Biochemist: What surface does our nanobody cover on the target, an AcrR-family DNA-binding transcriptional regulator from Arcanobacterium?

The target sequence is MVKQARSMQTRKSILDATHRVIIRDGASKITVSAITAEADITRSLFYHYFATKEEVVEALLDYVIDEFLEELEEWNNAREPGNIEKALDEATVLMRKILHEDGPFATSLAHDANAQLYLVFIDRAARRIALYISETTVQDYEKRHSISISHINETLYILLTGLAALIRSNPEISNEKIARIIAETLHLHTHFI

The starting nanobody is QVQLQESGGGLVQAGGSLRLSCAVSGIDISKFIVYWYRQAPGKQRELVAIIFRRGSTGYADSAKGRFTISRDNTKNTVYLQMDNLKPEDTAVYYCNANRALSSYWGQGTQVTVSS

Structural biologist: It covers a largely helical surface that mixes charged and hydrophobic side chains. Every structure and binding verdict here comes from computation, with no experimental measurement behind it. Numbering runs sequentially along each chain, without an antibody scheme.

Biochemist: The first mutant pairs F52L in CDR2 with N98Q in CDR3. What do the original residues touch?

Structural biologist: F52 rests on the target's H19 and R20, and N98 hydrogen-bonds to the backbone of its D102. The pair is predicted to boost binding and becomes the current lead. The nanobody shifts, putting L52 against D16 and R20, while Q98 grazes G103 and P104. Its I50, T57 and L101 gain contacts with the target's I23, R20 and L72, respectively, although R99 and L101 lose others. The new seating may explain the gain, but neither swap can take the credit alone.

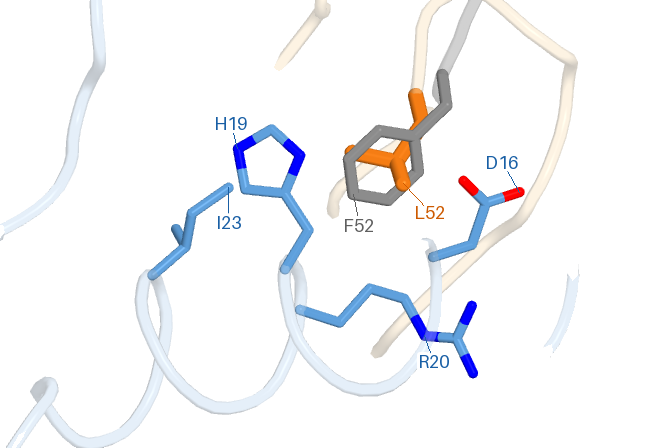
F52L beside target D16, H19, R20 and I23, with the old side chain gray, the new one orange and target residues blue. The close-ups each come from a single predicted structure, whose polar contacts are dashed; only those that persist from model to model count as bonds in the text.

Biochemist: What about S102I in the nanobody's CDR3?

Structural biologist: S102 hydrogen-bonds to the target's E71. The calculation strongly disfavors this swap and finds no reliable pose. Isoleucine has no hydroxyl to offer the carboxylate, which plausibly costs the loop an anchor.

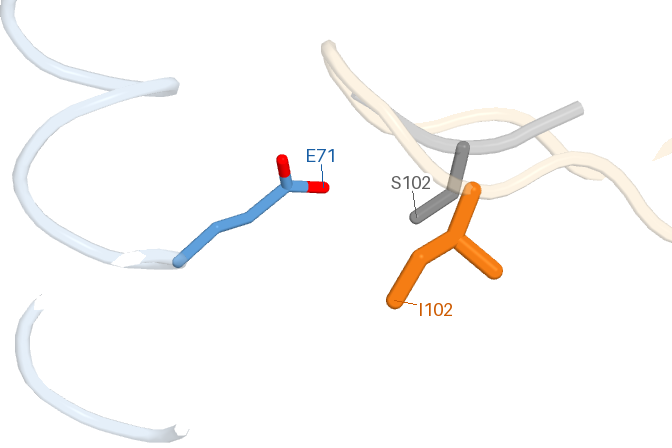
S102I with target E71.

Biochemist: And S56D together with T57S, in CDR2?

Structural biologist: S56 lies against the target's D16 and hydrogen-bonds to R20, which T57 also engages through its backbone. This mutant is predicted to diminish binding. S57 keeps the backbone bond and D56 forms a salt bridge with R20, but the new carboxylate also sits beside D16. That repulsion may outweigh the bridge, though the swaps are not separated.

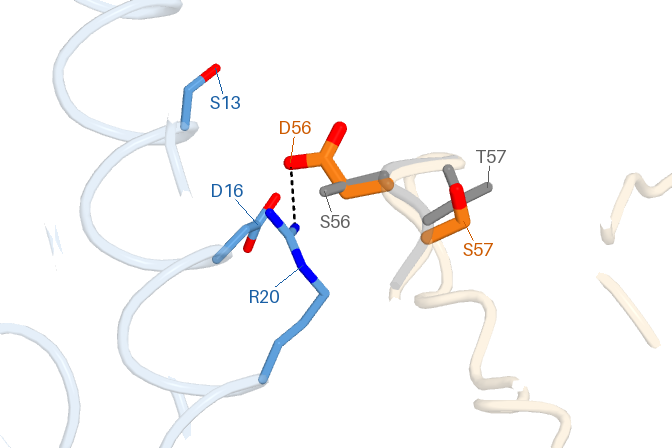
S56D and T57S near target S13, D16 and R20.

Biochemist: How does L52D fare when combined with R99P?

Structural biologist: L52 contacts the target's D16 and R20. R99, in CDR3, makes salt bridges with E70, E71 and E74. The combination is heavily disfavored by the calculation, with no dependable pose. Aspartate would bring negative charge toward D16, while proline removes a positive charge and constrains the backbone. Either could be responsible.

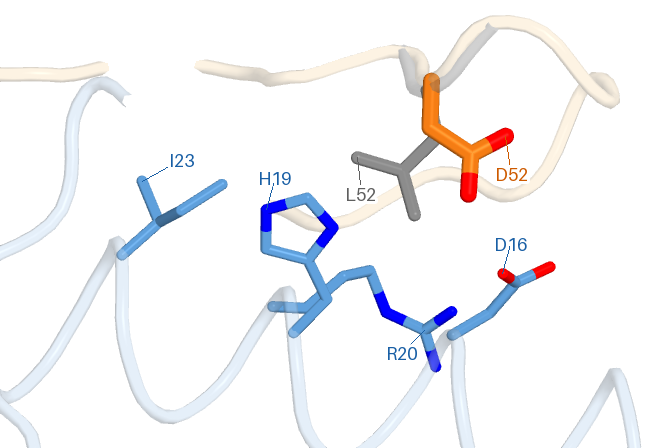
L52D, laid onto the earlier design's pose, with target D16, H19, R20 and I23.

Biochemist: What happens with R53L in CDR2?

Structural biologist: R53 forms a salt bridge with the target's E70. Replacing it is predicted to diminish binding. L53 settles against E67 and the nanobody's L52 picks up H19, but R99 also loses its bridge to E70. Nonpolar contact seems a poor substitute for charge pairing on this acidic stretch.

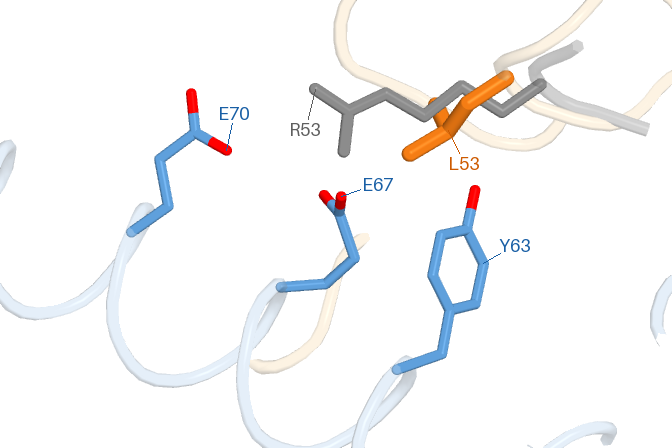
R53L among target Y63, E67 and E70.

Biochemist: Take A100F, in CDR3.

Structural biologist: A100 touches the target's F68, and its backbone hydrogen-bonds to E71. Predicted binding is about the same, so the current lead stays. F100 keeps both interactions and reaches V64, but the nanobody's R99 loses its bridge to E70 and L101 loses contact with L72. The gains and losses may cancel.

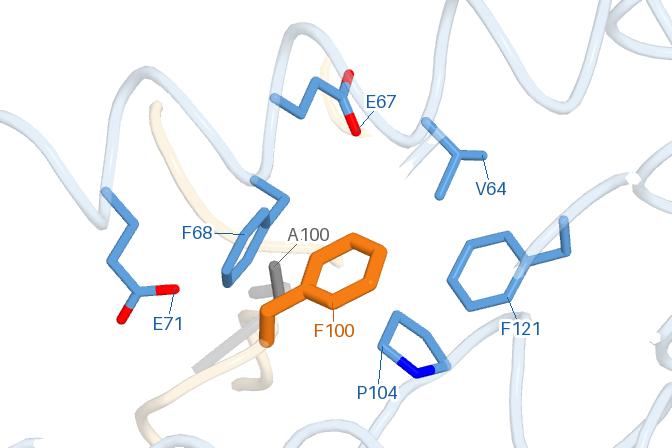
A100F with target V64, E67, F68, E71, P104 and F121.

Biochemist: And Y35M, in CDR1?

Structural biologist: In the current lead, Y35 leans on the target's I23. The swap is favored by the calculation, and this mutant becomes the current lead, carrying F52L and N98Q with it. M35 only brushes I23, while the nanobody's I50 gains contact with R20 and L101 leaves L72. These contacts do not clearly explain the improvement. Perhaps a slimmer, flexible side chain lets its neighbors settle.

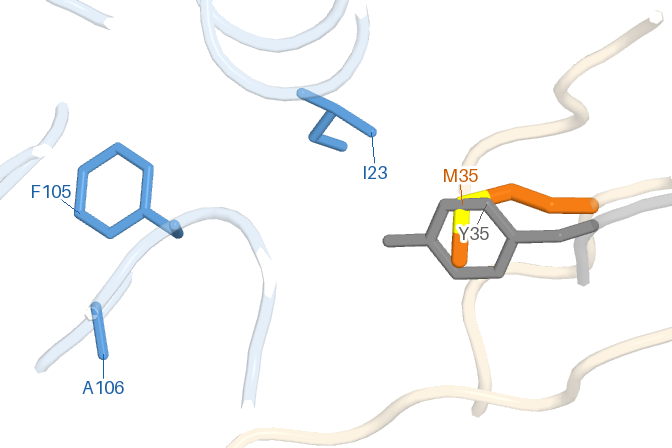
Y35M near target I23, F105 and A106.

Biochemist: Back at position 102, what does S102D do?

Structural biologist: It replaces the serine that hydrogen-bonds to the target's E71, and is predicted to diminish binding sharply. D102 puts like charges together, and the nanobody also loses the bridge from R99 to E70 and the contact of L101 with I98. Isoleucine and aspartate both lack serine's hydroxyl, so the lost hydrogen bond is a likely shared cause, with repulsion an added burden here.

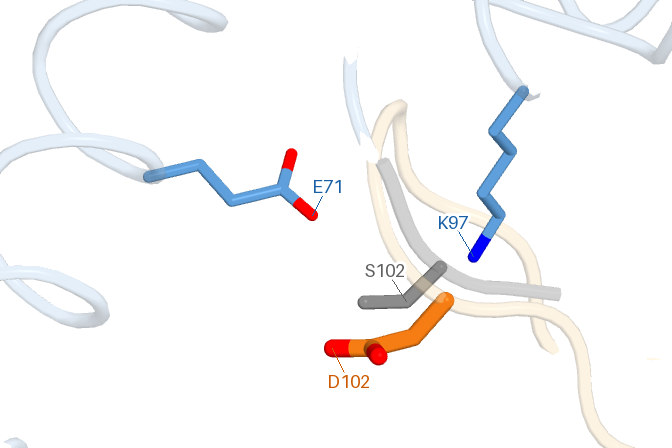
S102D beside target E71 and K97.

Biochemist: What about I50V in CDR2?

Structural biologist: I50 lies against the target's R20 and I23. The calculation rates the mutant about level with the current lead, which remains. V50 keeps I23 but gives up R20, and the nanobody's K64 comes near the similarly charged R24. A shorter hydrophobic side chain appears sufficient.

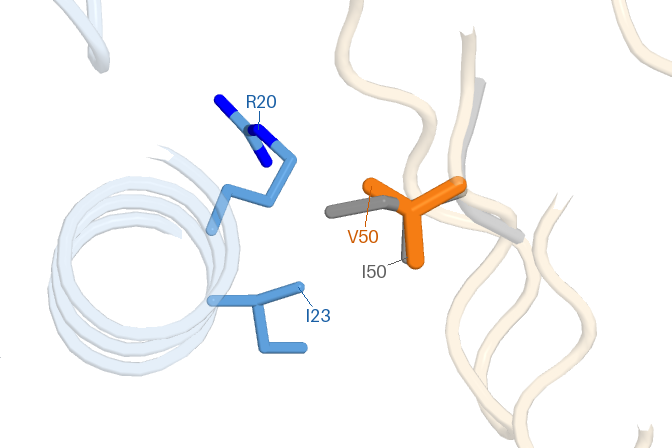
I50V with target R20 and I23.

Biochemist: Suppose A100F comes with Y59L in CDR2.

Structural biologist: Y59 only skims the target's R24, while A100 has its F68 contact and backbone bond to E71. Predicted binding hardly changes, and neither swap is kept. L59 makes no lasting contact. F100 retains the backbone bond and nestles among V64, F68, I98, P104, A106 and F121. There seems to be room for a ring, but filling it brings no net gain in either mutant.

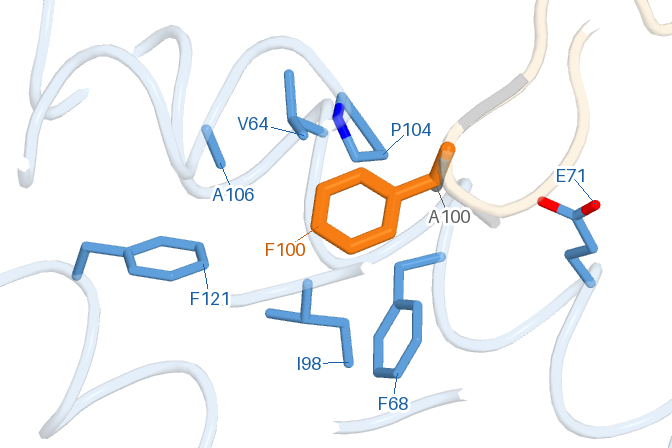
A100F among target V64, F68, E71, I98, P104, A106 and F121.

Biochemist: How about G58E, also in CDR2?

Structural biologist: G58 lightly touches the target's R20 and E38. This swap is strongly disfavored by the calculation, and no convincing pose emerges. Glutamate might crowd the site or repel E38, but without a pose that is conjecture.

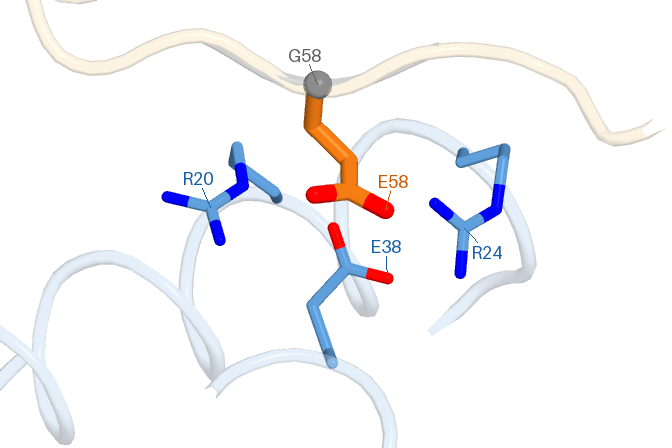
G58E, laid onto the earlier design's pose, with target R20, R24 and E38.

Biochemist: And the shorter acid, G58D?

Structural biologist: Starting from the same glycine near R20 and E38, it is predicted to diminish binding greatly. D58 lands close to the target's negative E38. The nanobody's framework residue L47 loses contact with R24, and I50 with R20. Repulsion fits both acidic swaps, but so does a need for glycine's small size or backbone freedom.

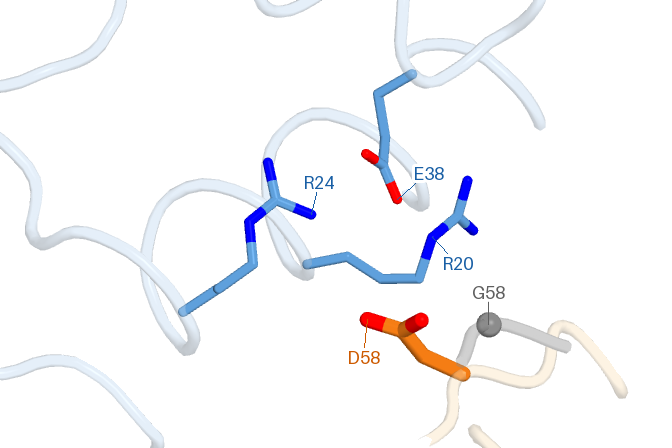
G58D near target R20, R24 and E38.

Biochemist: What comes of I33E in CDR1, paired with T57S?

Structural biologist: I33 rests on the target's I23, and the T57 backbone bonds to R20. The calculation is essentially neutral, so the current lead holds. E33 contacts H19 but approaches the acidic E67, and S57 merely grazes R20. Meanwhile, the nanobody's M35 closes in on I23 and R54 hydrogen-bonds to H19, which may compensate.

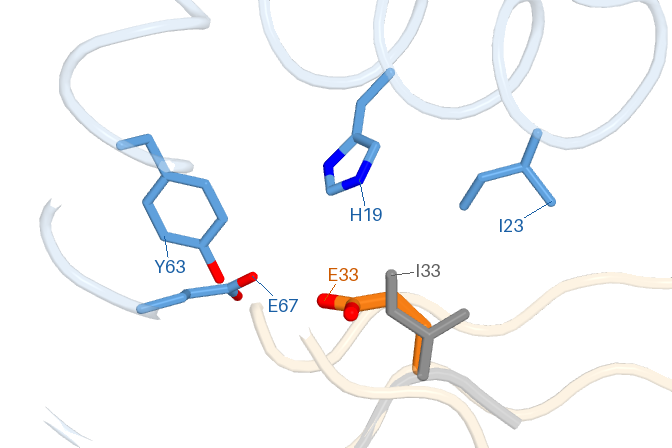
I33E with target H19, I23, Y63 and E67.

Biochemist: Does L52I make a difference?

Structural biologist: L52 sits against the target's D16 and R20. Its isomer leaves predicted binding about where it is and is not carried forward. I52 keeps D16 and lets go of R20, suggesting that the exact branching matters little here.

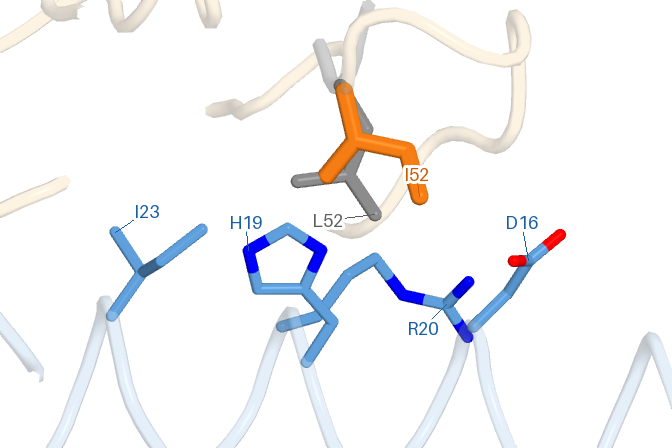
L52I beside target D16, H19, R20 and I23.

Biochemist: And I33V with L101Y?

Structural biologist: I33 contacts the target's I23. L101, in CDR3, fits among F68, E71, L94 and I98, with backbone hydrogen bonds to E71 and K97. Together the swaps are predicted to diminish binding severely. V33 only brushes H19 and I23. Y101 touches V93 and L94 and keeps the backbone bond to E71, but loses the F68 and I98 contacts and the K97 bond. I suspect tyrosine fits the leucine's pocket poorly, though the valine may contribute.

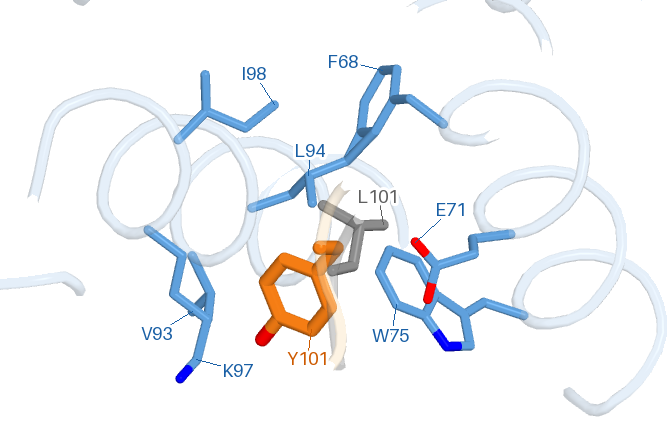
L101Y among target F68, E71, W75, V93, L94, K97 and I98.

Biochemist: Which design comes out best overall?

Structural biologist: The one carrying Y35M, F52L and N98Q. The calculation strongly favors it over the starting nanobody, although confidence in its modelled interface is only moderate.

Its sequence is QVQLQESGGGLVQAGGSLRLSCAVSGIDISKFIVMWYRQAPGKQRELVAIILRRGSTGYADSAKGRFTISRDNTKNTVYLQMDNLKPEDTAVYYCNAQRALSSYWGQGTQVTVSS

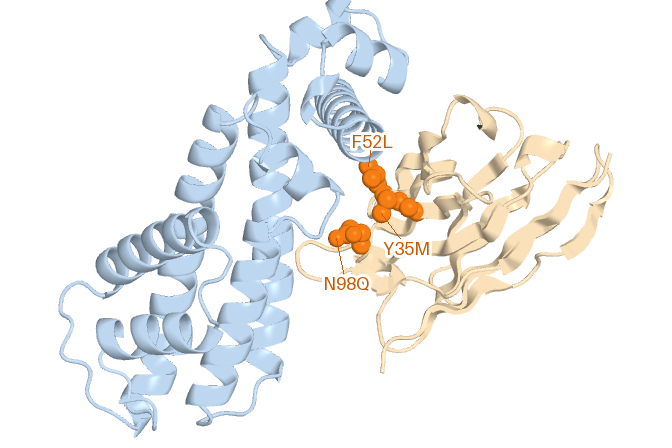
The final complex, with the target pale blue, the nanobody pale orange and the side chains that differ from the start as orange spheres.

Biochemist: So what does this target want from a binder?

Structural biologist: The predictions favor positive charges facing its acidic residues: the nanobody's R53 at E70, R99 at E70 and E74, K31 at E74, and R54 at D16. Of these, only R53 is swapped alone. They also favor serine at binder position 102 to hydrogen-bond with E71, and a leucine at 101 tucked among the target's F68, L94 and I98, with the loop backbone bonded to E71 and K97.

Around the target's D16, R20 and I23, moderately sized nonpolar side chains suit the modelled interface: methionine at binder position 35, isoleucine or valine at 50, and leucine or isoleucine at 52. Glutamine at 98 rests on the target's P104, while extra bulk at 100 is tolerated without benefit.

The predictions argue most clearly against acids at binder positions 58 and 102, isoleucine at 102, and leucine in place of R53. On the weaker evidence of paired swaps, they also discourage aspartate at 52 or 56 near the target's D16, proline at 99 and tyrosine at 101.